Side-chain substitutions in a nanobody directed at a DUF3052 domain-containing protein

The target was a DUF3052 domain-containing protein from a freshwater metagenome, possibly a single domain of it, with the sequence: MRMGFAAGELILEVGYGPDCDDVLRSEISKITGTQLIDGQTTEVVDAVILWWREGDGDLVDELMDALTYLTETGPIWVLTPKLGRDGHVDSSEIQDAAPIAGLSQTSTLALAKDWVGTRLVARKAGKR

The starting binder was a nanobody (VHH) of 112 residues: EVQLVESGGGLVQAGGSLRLSCVASGIDVRDHSLAWYRQPPGNERDWVATIIDEETYYADSVKGRFTVSRDNAKNTLYLQMNSLEPEDTATYYCWDDEGEIWGQGTLVTVSS

Predicted starting complex, target first:
Amino acid sequence: MRMGFAAGELILEVGYGPDCDDVLRSEISKITGTQLIDGQTTEVVDAVILWWREGDGDLVDELMDALTYLTETGPIWVLTPKLGRDGHVDSSEIQDAAPIAGLSQTSTLALAKDWVGTRLVARKAGKR
Amino acid sequence: EVQLVESGGGLVQAGGSLRLSCVASGIDVRDHSLAWYRQPPGNERDWVATIIDEETYYADSVKGRFTVSRDNAKNTLYLQMNSLEPEDTATYYCWDDEGEIWGQGTLVTVSS
Repeated sequence: MRMGFAAGELILEVGYGPDCDDVLRSEISKITGTQLIDGQTTEVVDAVILWWREGDGDLVDELMDALTYLTETGPIWVLTPKLGRDGHVDSSEIQDAAPIAGLSQTSTLALAKDWVGTRLVARKAGKR
Repeated sequence: EVQLVESGGGLVQAGGSLRLSCVASGIDVRDHSLAWYRQPPGNERDWVATIIDEETYYADSVKGRFTVSRDNAKNTLYLQMNSLEPEDTATYYCWDDEGEIWGQGTLVTVSS
């Protein structure tokens, strides 16, 4: 509900691991009625969920790669550990990376007990 | 019962400043993820800023001009708005993410 997913949407999941929140993943799949897609796909997806931790690499590169799979208007949800958790990512790192990848932050939410979700979408030309 | 009550809206000249308050009851603001949204006239509600623990997140359009903060002793969330532009005209809403509760809103009008 808070992420704005709808029934039938295809969602690519990147960075899944044992630290991730499986309750959140199950809730998403219930809303969409689809399984989260892992690995490389040939289909265009409606959204990407990126589980991202300090030390996972170059966020700009991962955002650019995710964009190659997305519909024109689809979001990337970057999920990062909260302050005080292993792998915590400073808010400035997301805020700095997004514009370089051509993305804007449109919301940030505490999506799970240990995870912050930041919604990124392609920047609109001619914004008023 | 959780309630959020915004205040501090009003008419302000472009370039001016205004501080909005959101007084919470039924929750401890320290334990919640809180946000400001705004709804320009005739438009959808847009995200402005979020505070989670002690970290802050901002929409691109307000970064550097707006500051979200809280006063735990007063159980209050603030939005300090500087360098206001006519495009900042909107009804501003406080949001409690865990409670999924909106405040009633406070109107900010920025004149040119």

The site comprised the target's strand from Gln105 to Ala110, the strand residue Val116, the helical residues Ser91 and Gln95, and loop residues including Arg2, Lys82, Leu83, Arg85, His88 and Asp90. In the starting design, the binder's framework residue Trp47 lay along the strand, CDR2 reached across strand, helix and loops, and CDR3 met the target's Arg2 and Ala110. Residues are numbered sequentially along each chain, not by an antibody scheme. All structures and effects on binding reported here were computed, not measured. Each variant was compared with the parent sequence, meaning the best design up to that point.

Changing the binder's aspartate 97 to asparagine would, by prediction, improve binding. In CDR3, Asp97 had formed a salt bridge with the target's Arg2, touched Leu109 and hydrogen-bonded to the backbone of Ala110. Asn97 gave up the charge and the Leu109 contact but made hydrogen bonds to Arg2 and the Ala110 backbone. A neutral amide may suit the edge of a strand, since it can both donate and accept hydrogen bonds and costs less to remove from water. Asn97 was carried forward.

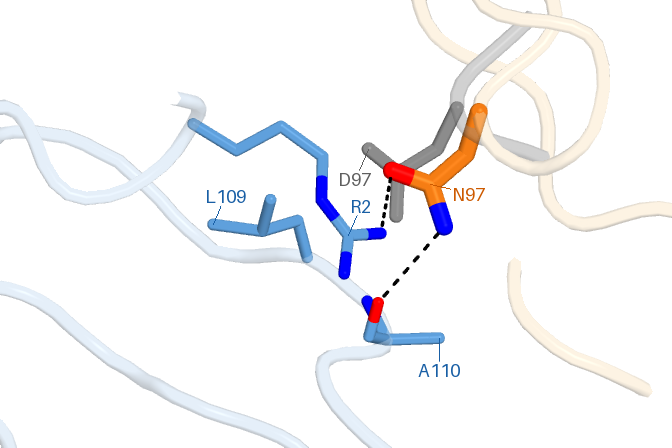
Aspartate 97 to asparagine beside the target's Arg2, Leu109 and Ala110, with the old side chain in gray, the new in orange and target residues in blue. Only one of the repeated predictions is pictured each time, with dashes for its possible hydrogen bonds; the text follows the consensus of the predictions, so the two can differ.

For glutamate 55 to asparagine, in CDR2, the model indicated impaired binding. Glu55 had hydrogen-bonded to the target's His88 and the backbone of Ser91, despite lying near the like charge of Asp90. Asn55 only rested against Leu83. The shorter, neutral side chain probably could not make those bonds, and relief from charge repulsion did not appear to compensate. Glu55 was kept.

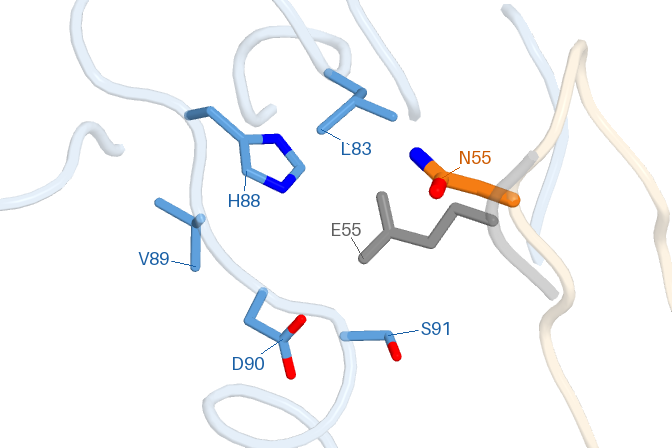
Glutamate 55 to asparagine, with the target's Leu83, His88, Asp90 and Ser91.

Aspartate 53 to tyrosine, together with tyrosine 58 to serine, had a large predicted cost for complex formation. Within CDR2, Tyr53 leaned on the target's Lys82 and Leu83, which Asp53 had only grazed, while position 58 stayed at the margin of Gln95 and Gln105. Elsewhere, the binder's Ile52 lost contact with the target's Leu109, and its Lys63 with Gln95. The loop may have shifted, but neither substitution could be blamed individually, and both were discarded.

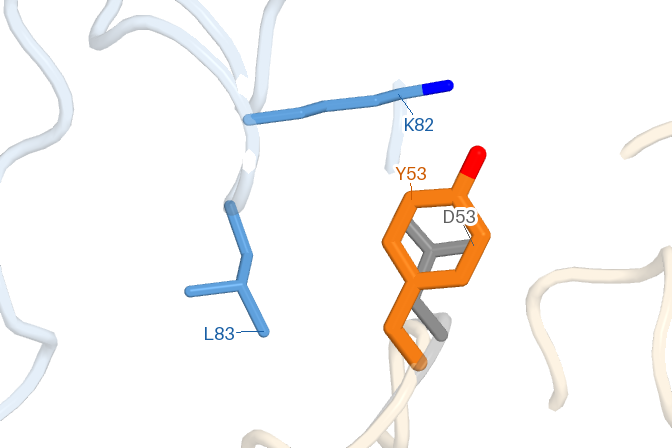
Aspartate 53 to tyrosine, with the target's Lys82 and Leu83.

According to the model, isoleucine 52 to tyrosine combined with asparagine 97 to leucine moved binding sharply below that of the parent sequence. The variant could not be placed reliably on the target, so its contacts were unknown. Ile52, in CDR2, had sat against the target's nonpolar Leu109, Ala110 and Val116, where a tyrosine might be too large. Leucine, for its part, could not supply the side-chain hydrogen bonds of Asn97. The parent sequence was retained.

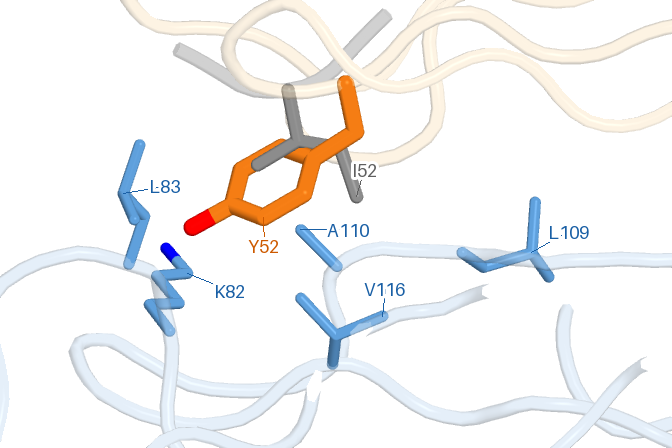
Isoleucine 52 to tyrosine, with the target's Lys82, Leu83, Leu109, Ala110 and Val116.

After isoleucine 52 to serine and threonine 56 to isoleucine, the binder was expected to bind far more loosely. No dependable complex emerged. A small, polar serine would leave much of the target's Leu109, Ala110 and Val116 patch uncovered, whereas the binder's Thr56 had only brushed the target's Ser91. Position 52 was thus the more plausible cause, although the pairing left this unproven. Neither change was kept.

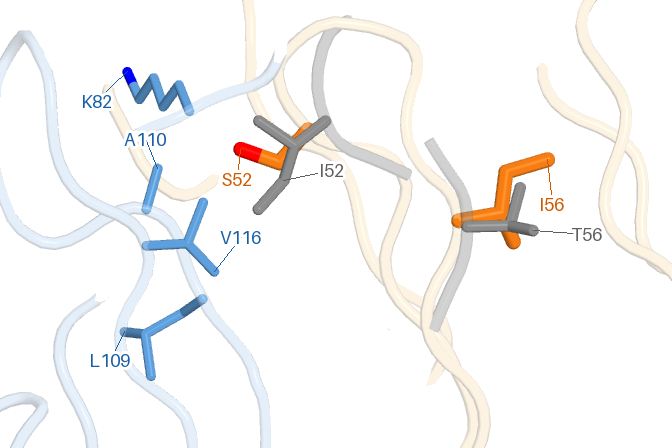
Isoleucine 52 to serine and threonine 56 to isoleucine, laid onto the earlier design's pose, with the target's Lys82, Leu109, Ala110 and Val116.

Serine 33 to asparagine with tyrosine 57 to aspartate rendered the modelled binder much less adherent to the target. Its position on the target was again uncertain. Ser33, in CDR1, had made only glancing contact with the target's Ala110, but the ring of Tyr57, in CDR2, had spanned Ser91, Thr108 and Val116. A short, charged side chain would be a poor replacement on that uncharged surface, though a contribution from Asn33 could not be excluded. The pair was dropped.

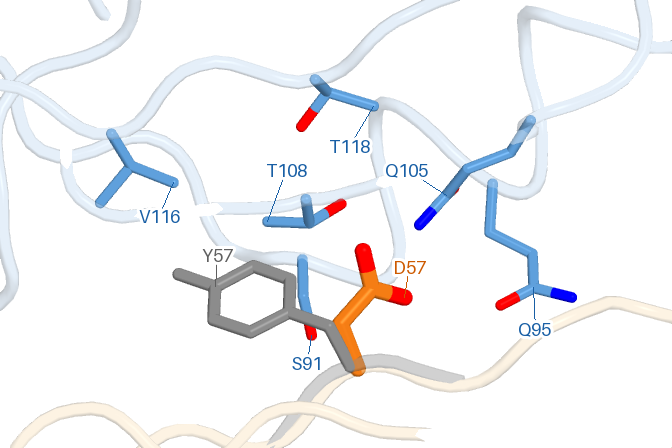
Tyrosine 57 to aspartate, laid onto the earlier design's pose, with the target's Ser91, Gln95, Thr108 and Val116.

Were the binder to take on tyrosine 57 to proline and asparagine 97 to histidine, the predicted result would be a large loss of binding. The model settled on no trustworthy arrangement. Proline would remove the ring covering the target's Thr108 and Val116 and constrain the CDR2 backbone, while histidine might not reproduce the bonding geometry of Asn97 at Ala110. The effects could not be separated, and the parent sequence stood.

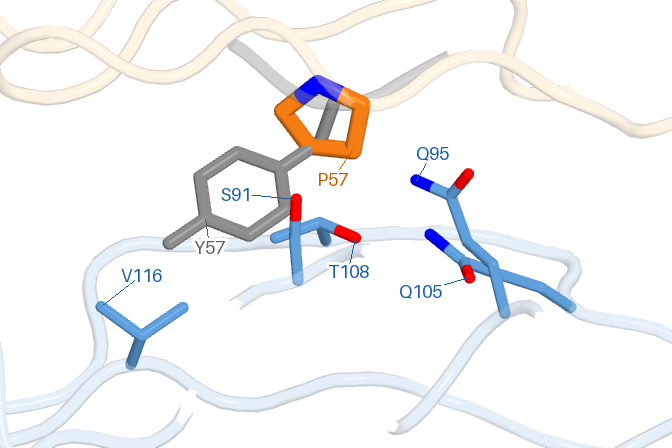
Tyrosine 57 to proline, with the target's Ser91, Gln95, Gln105, Thr108 and Val116.

The calculation for threonine in place of aspartate 28 returned improved binding. Neither side chain at this CDR1 position made a steady contact with the target. Elsewhere, the binder's Asn97 settled against the target's Ala110, and its Glu100 against Arg2. An indirect effect on loop shape or overall charge was possible, but the contacts did not establish a cause. Thr28 joined the parent sequence.

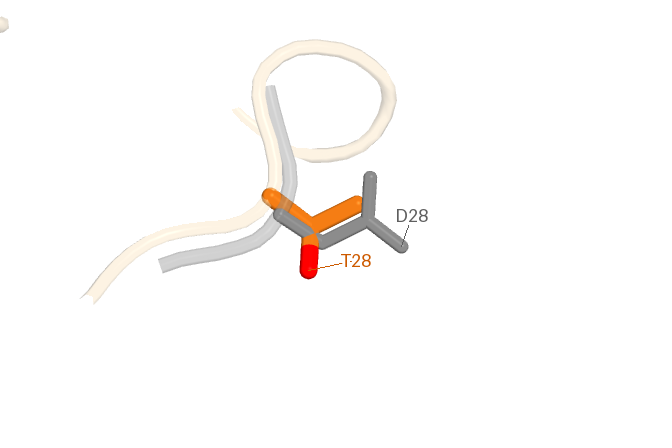
Aspartate 28 to threonine, with no target residue close enough to be drawn.

The predicted consequence of changing threonine 50 to aspartate was a large loss in complex formation. Thr50, in CDR2, had rested on the target's Thr108 and hydrogen-bonded to its backbone. Asp50 kept the contact without the bond, and the binder's Ile52 parted from the target's Lys82. A hydroxyl can donate a hydrogen bond where a carboxylate cannot, so the substitution probably left an unpartnered charge against the strand. Thr50 remained.

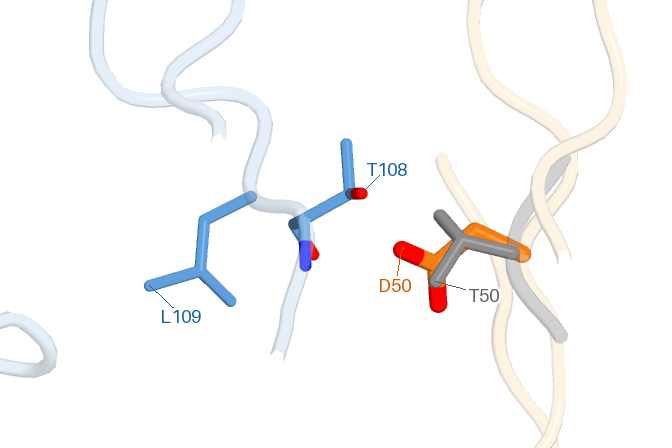
Threonine 50 to aspartate, with the target's Thr108 and Leu109.

With isoleucine 52 to methionine and asparagine 97 to phenylalanine, computed binding moved steeply downward. No reliable binding geometry was found. Methionine preserved nonpolar character but not the branched shape that had fitted the target's Lys82, Leu109, Ala110 and Val116. Phenylalanine added bulk and could not hydrogen-bond to the Ala110 backbone. Either might have been responsible, and neither was adopted.

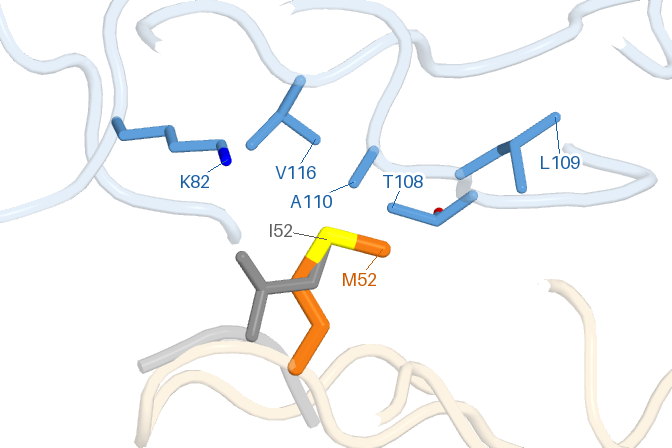
Isoleucine 52 to methionine, with the target's Lys82, Leu109, Ala110 and Val116.

Following tyrosine 57 to leucine, the binder was predicted to hold the target much more weakly. Leu57 still met the target's Ser91 and Thr108 but no longer reached Val116. The binder's Glu55 also lost its hydrogen bond to His88, the Thr56 backbone its bond to Ser91, and Ile52 its contact with Lys82, although Asn97 regained a bond to Arg2. Hydrophobicity alone seemed insufficient, and the broad ring may have helped to seat the whole loop. Tyr57 was kept.

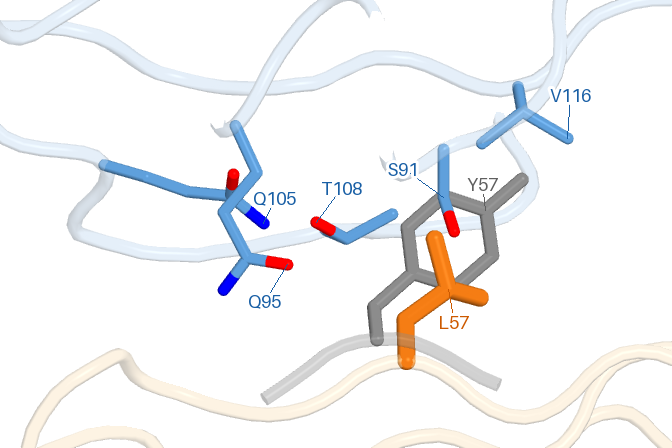
Tyrosine 57 to leucine, with the target's Ser91, Thr108 and Val116.

Serine 33 to tyrosine, paired with glutamate 54 to arginine, left the binder with far lower predicted affinity. Tyr33 lay against the target's Lys82 and Ala110, while position 54, in CDR2, remained on the fringe of Leu83. The binder's Asp53 gained contact with Leu83 and its Asp60 bonded to Ser104, but Ile52 lost Lys82, Lys63 lost its bond to Gln95, and Glu100 left Arg2. The new ring may have displaced existing contacts, or Arg54 may have been unfavorable near the target's basic loop. Both were set aside.

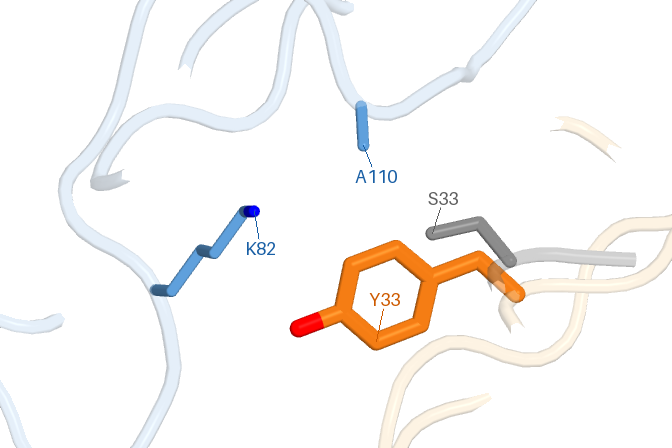
Serine 33 to tyrosine, with the target's Lys82 and Ala110.

Replacing glutamate 55 with isoleucine would, in the model, bring a large loss of binding. Like asparagine before it, Ile55 touched only the target's Leu83 and forfeited the hydrogen bonds to His88 and Ser91. The binder's Ile52, Thr56 and Tyr57 also lost their respective contacts with Lys82, Ser91 and Val116. Taken together, the variants at position 55 suggested that a long hydrogen-bond acceptor was preferred. Glu55 stayed.

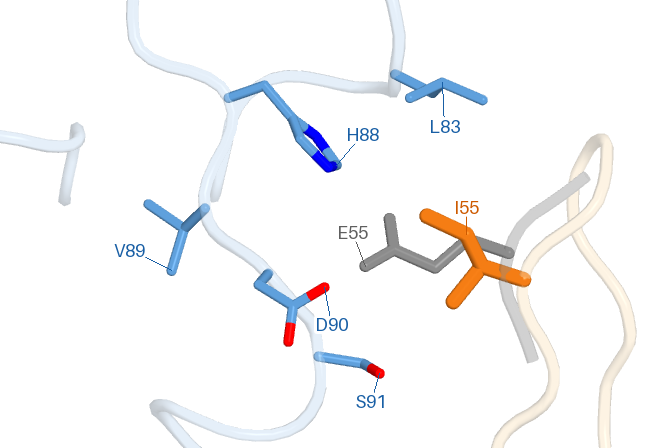
Glutamate 55 to isoleucine, with the target's Leu83, His88, Asp90 and Ser91.

For tyrosine 57 to aspartate, this time alone, the model reported severely impaired binding. Asp57 hydrogen-bonded to the target's Gln95 and Thr108 but abandoned Ser91 and Val116. The backbone of the binder's Thr56 switched its bond from Ser91 to Gln95, while Lys63 lost its own bond to Gln95 and Ile52 drew away from Lys82. The new polar bonds apparently could not replace the surface covered by the ring. This substitution could therefore have sufficed to explain the earlier result with Asn33, and it was not retained.

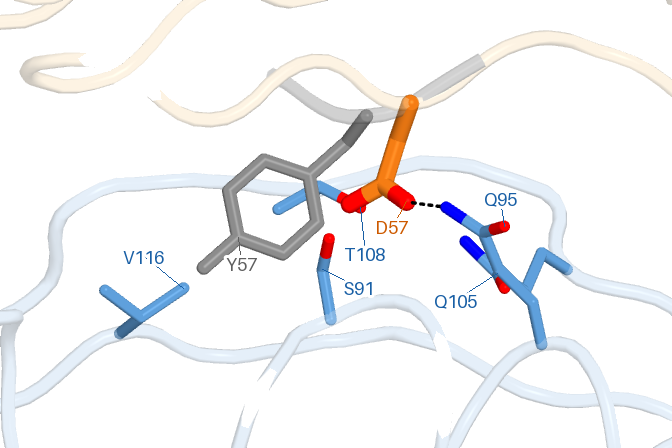
Tyrosine 57 to aspartate, with the target's Ser91, Gln95, Thr108 and Val116.

Aspartate 53 to glutamate, together with tyrosine 57 to phenylalanine, gave a predicted gain in complex formation. Glu53 preserved the salt bridge that Asp53 made with the target's Arg85 in the parent sequence, and Phe57 covered Ser91, Thr108 and Val116 as tyrosine had. The binder's Glu55 gained contact with Leu83, while both it and Thr56 lost their bonds to Ser91. The tyrosine hydroxyl thus appeared dispensable, and the longer acid may have reached Arg85 more easily, but the gain could not be assigned to either. Both were carried forward.

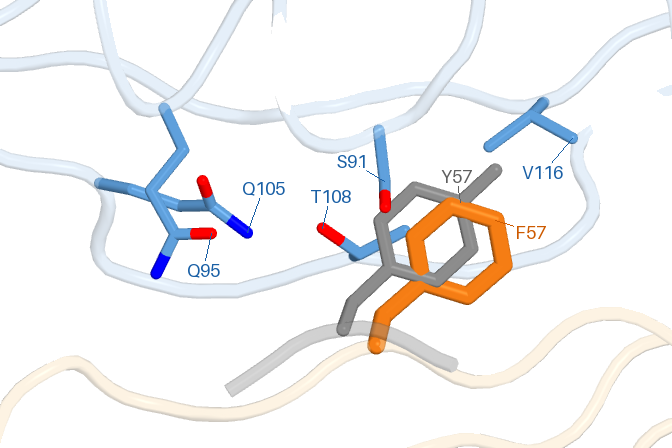
Tyrosine 57 to phenylalanine, with the target's Ser91, Thr108 and Val116.

By the model's estimate, threonine 56 to histidine moved binding neither up nor down to any clear degree. Both side chains merely skirted the target's Ser91. The backbone of the binder's Tyr58 gained a hydrogen bond to Gln95, without evident benefit. The parent sequence was unchanged.

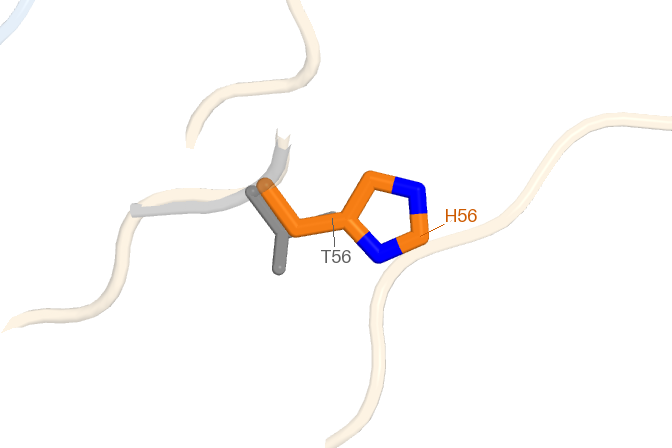
Threonine 56 to histidine, with no target residue close enough to be drawn.

After threonine 56 to glutamine, the binder was expected to bind much as before. Gln56 likewise had only marginal contact with the target's Ser91, consistent with a side chain that faced mostly into solvent. Thr56 was retained.

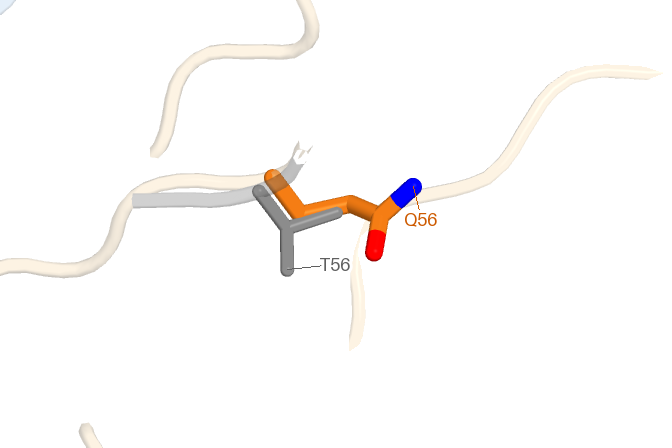
Threonine 56 to glutamine, with no target residue close enough to be drawn.

The best design overall carried Thr28, Glu53, Phe57 and Asn97. It was predicted to bind far better than the starting design, and its interface was modelled with confidence. Its sequence was: EVQLVESGGGLVQAGGSLRLSCVASGITVRDHSLAWYRQPPGNERDWVATIIEEETFYADSVKGRFTVSRDNAKNTLYLQMNSLEPEDTATYYCWDNEGEIWGQGTLVTVSS

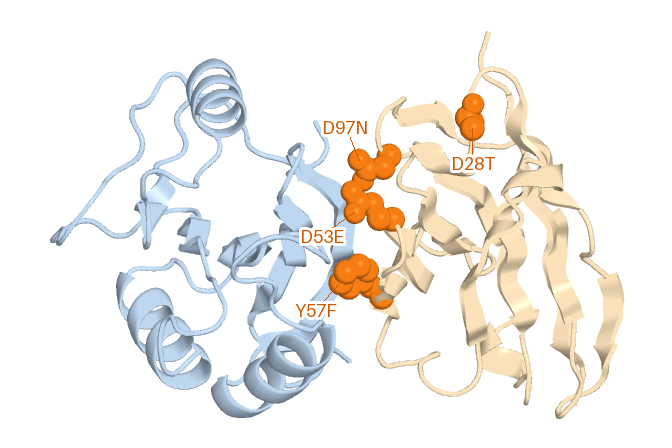
The final complex, with the target in pale blue, the binder in pale orange and side chains that differ from the start as orange spheres.

For this target, the predictions favored a binder whose CDR2 combined nonpolar coverage with well-placed polar bonds. They favored an aromatic ring at position 57 over the target's Ser91, Thr108 and Val116, a hydroxyl at 50 for the Thr108 backbone, glutamate at 55 for His88, and a neutral amide at 97 for the Ala110 backbone. The best design also had an acid at 53 facing Arg85 and isoleucine at 52 against Leu109, Ala110 and Val116, although neither position was varied alone. The binder's Trp47, Lys63 and Glu100 contributed contacts but were never substituted. Away from the main contacts, threonine was preferred to aspartate at 28, and position 56 tolerated other polar residues. The predictions argued against aspartate at 50, non-aromatic residues at 57 and shorter neutral residues at 55, and, less certainly because the changes came in pairs, against replacing Ile52 or adding bulk at 33 or 97.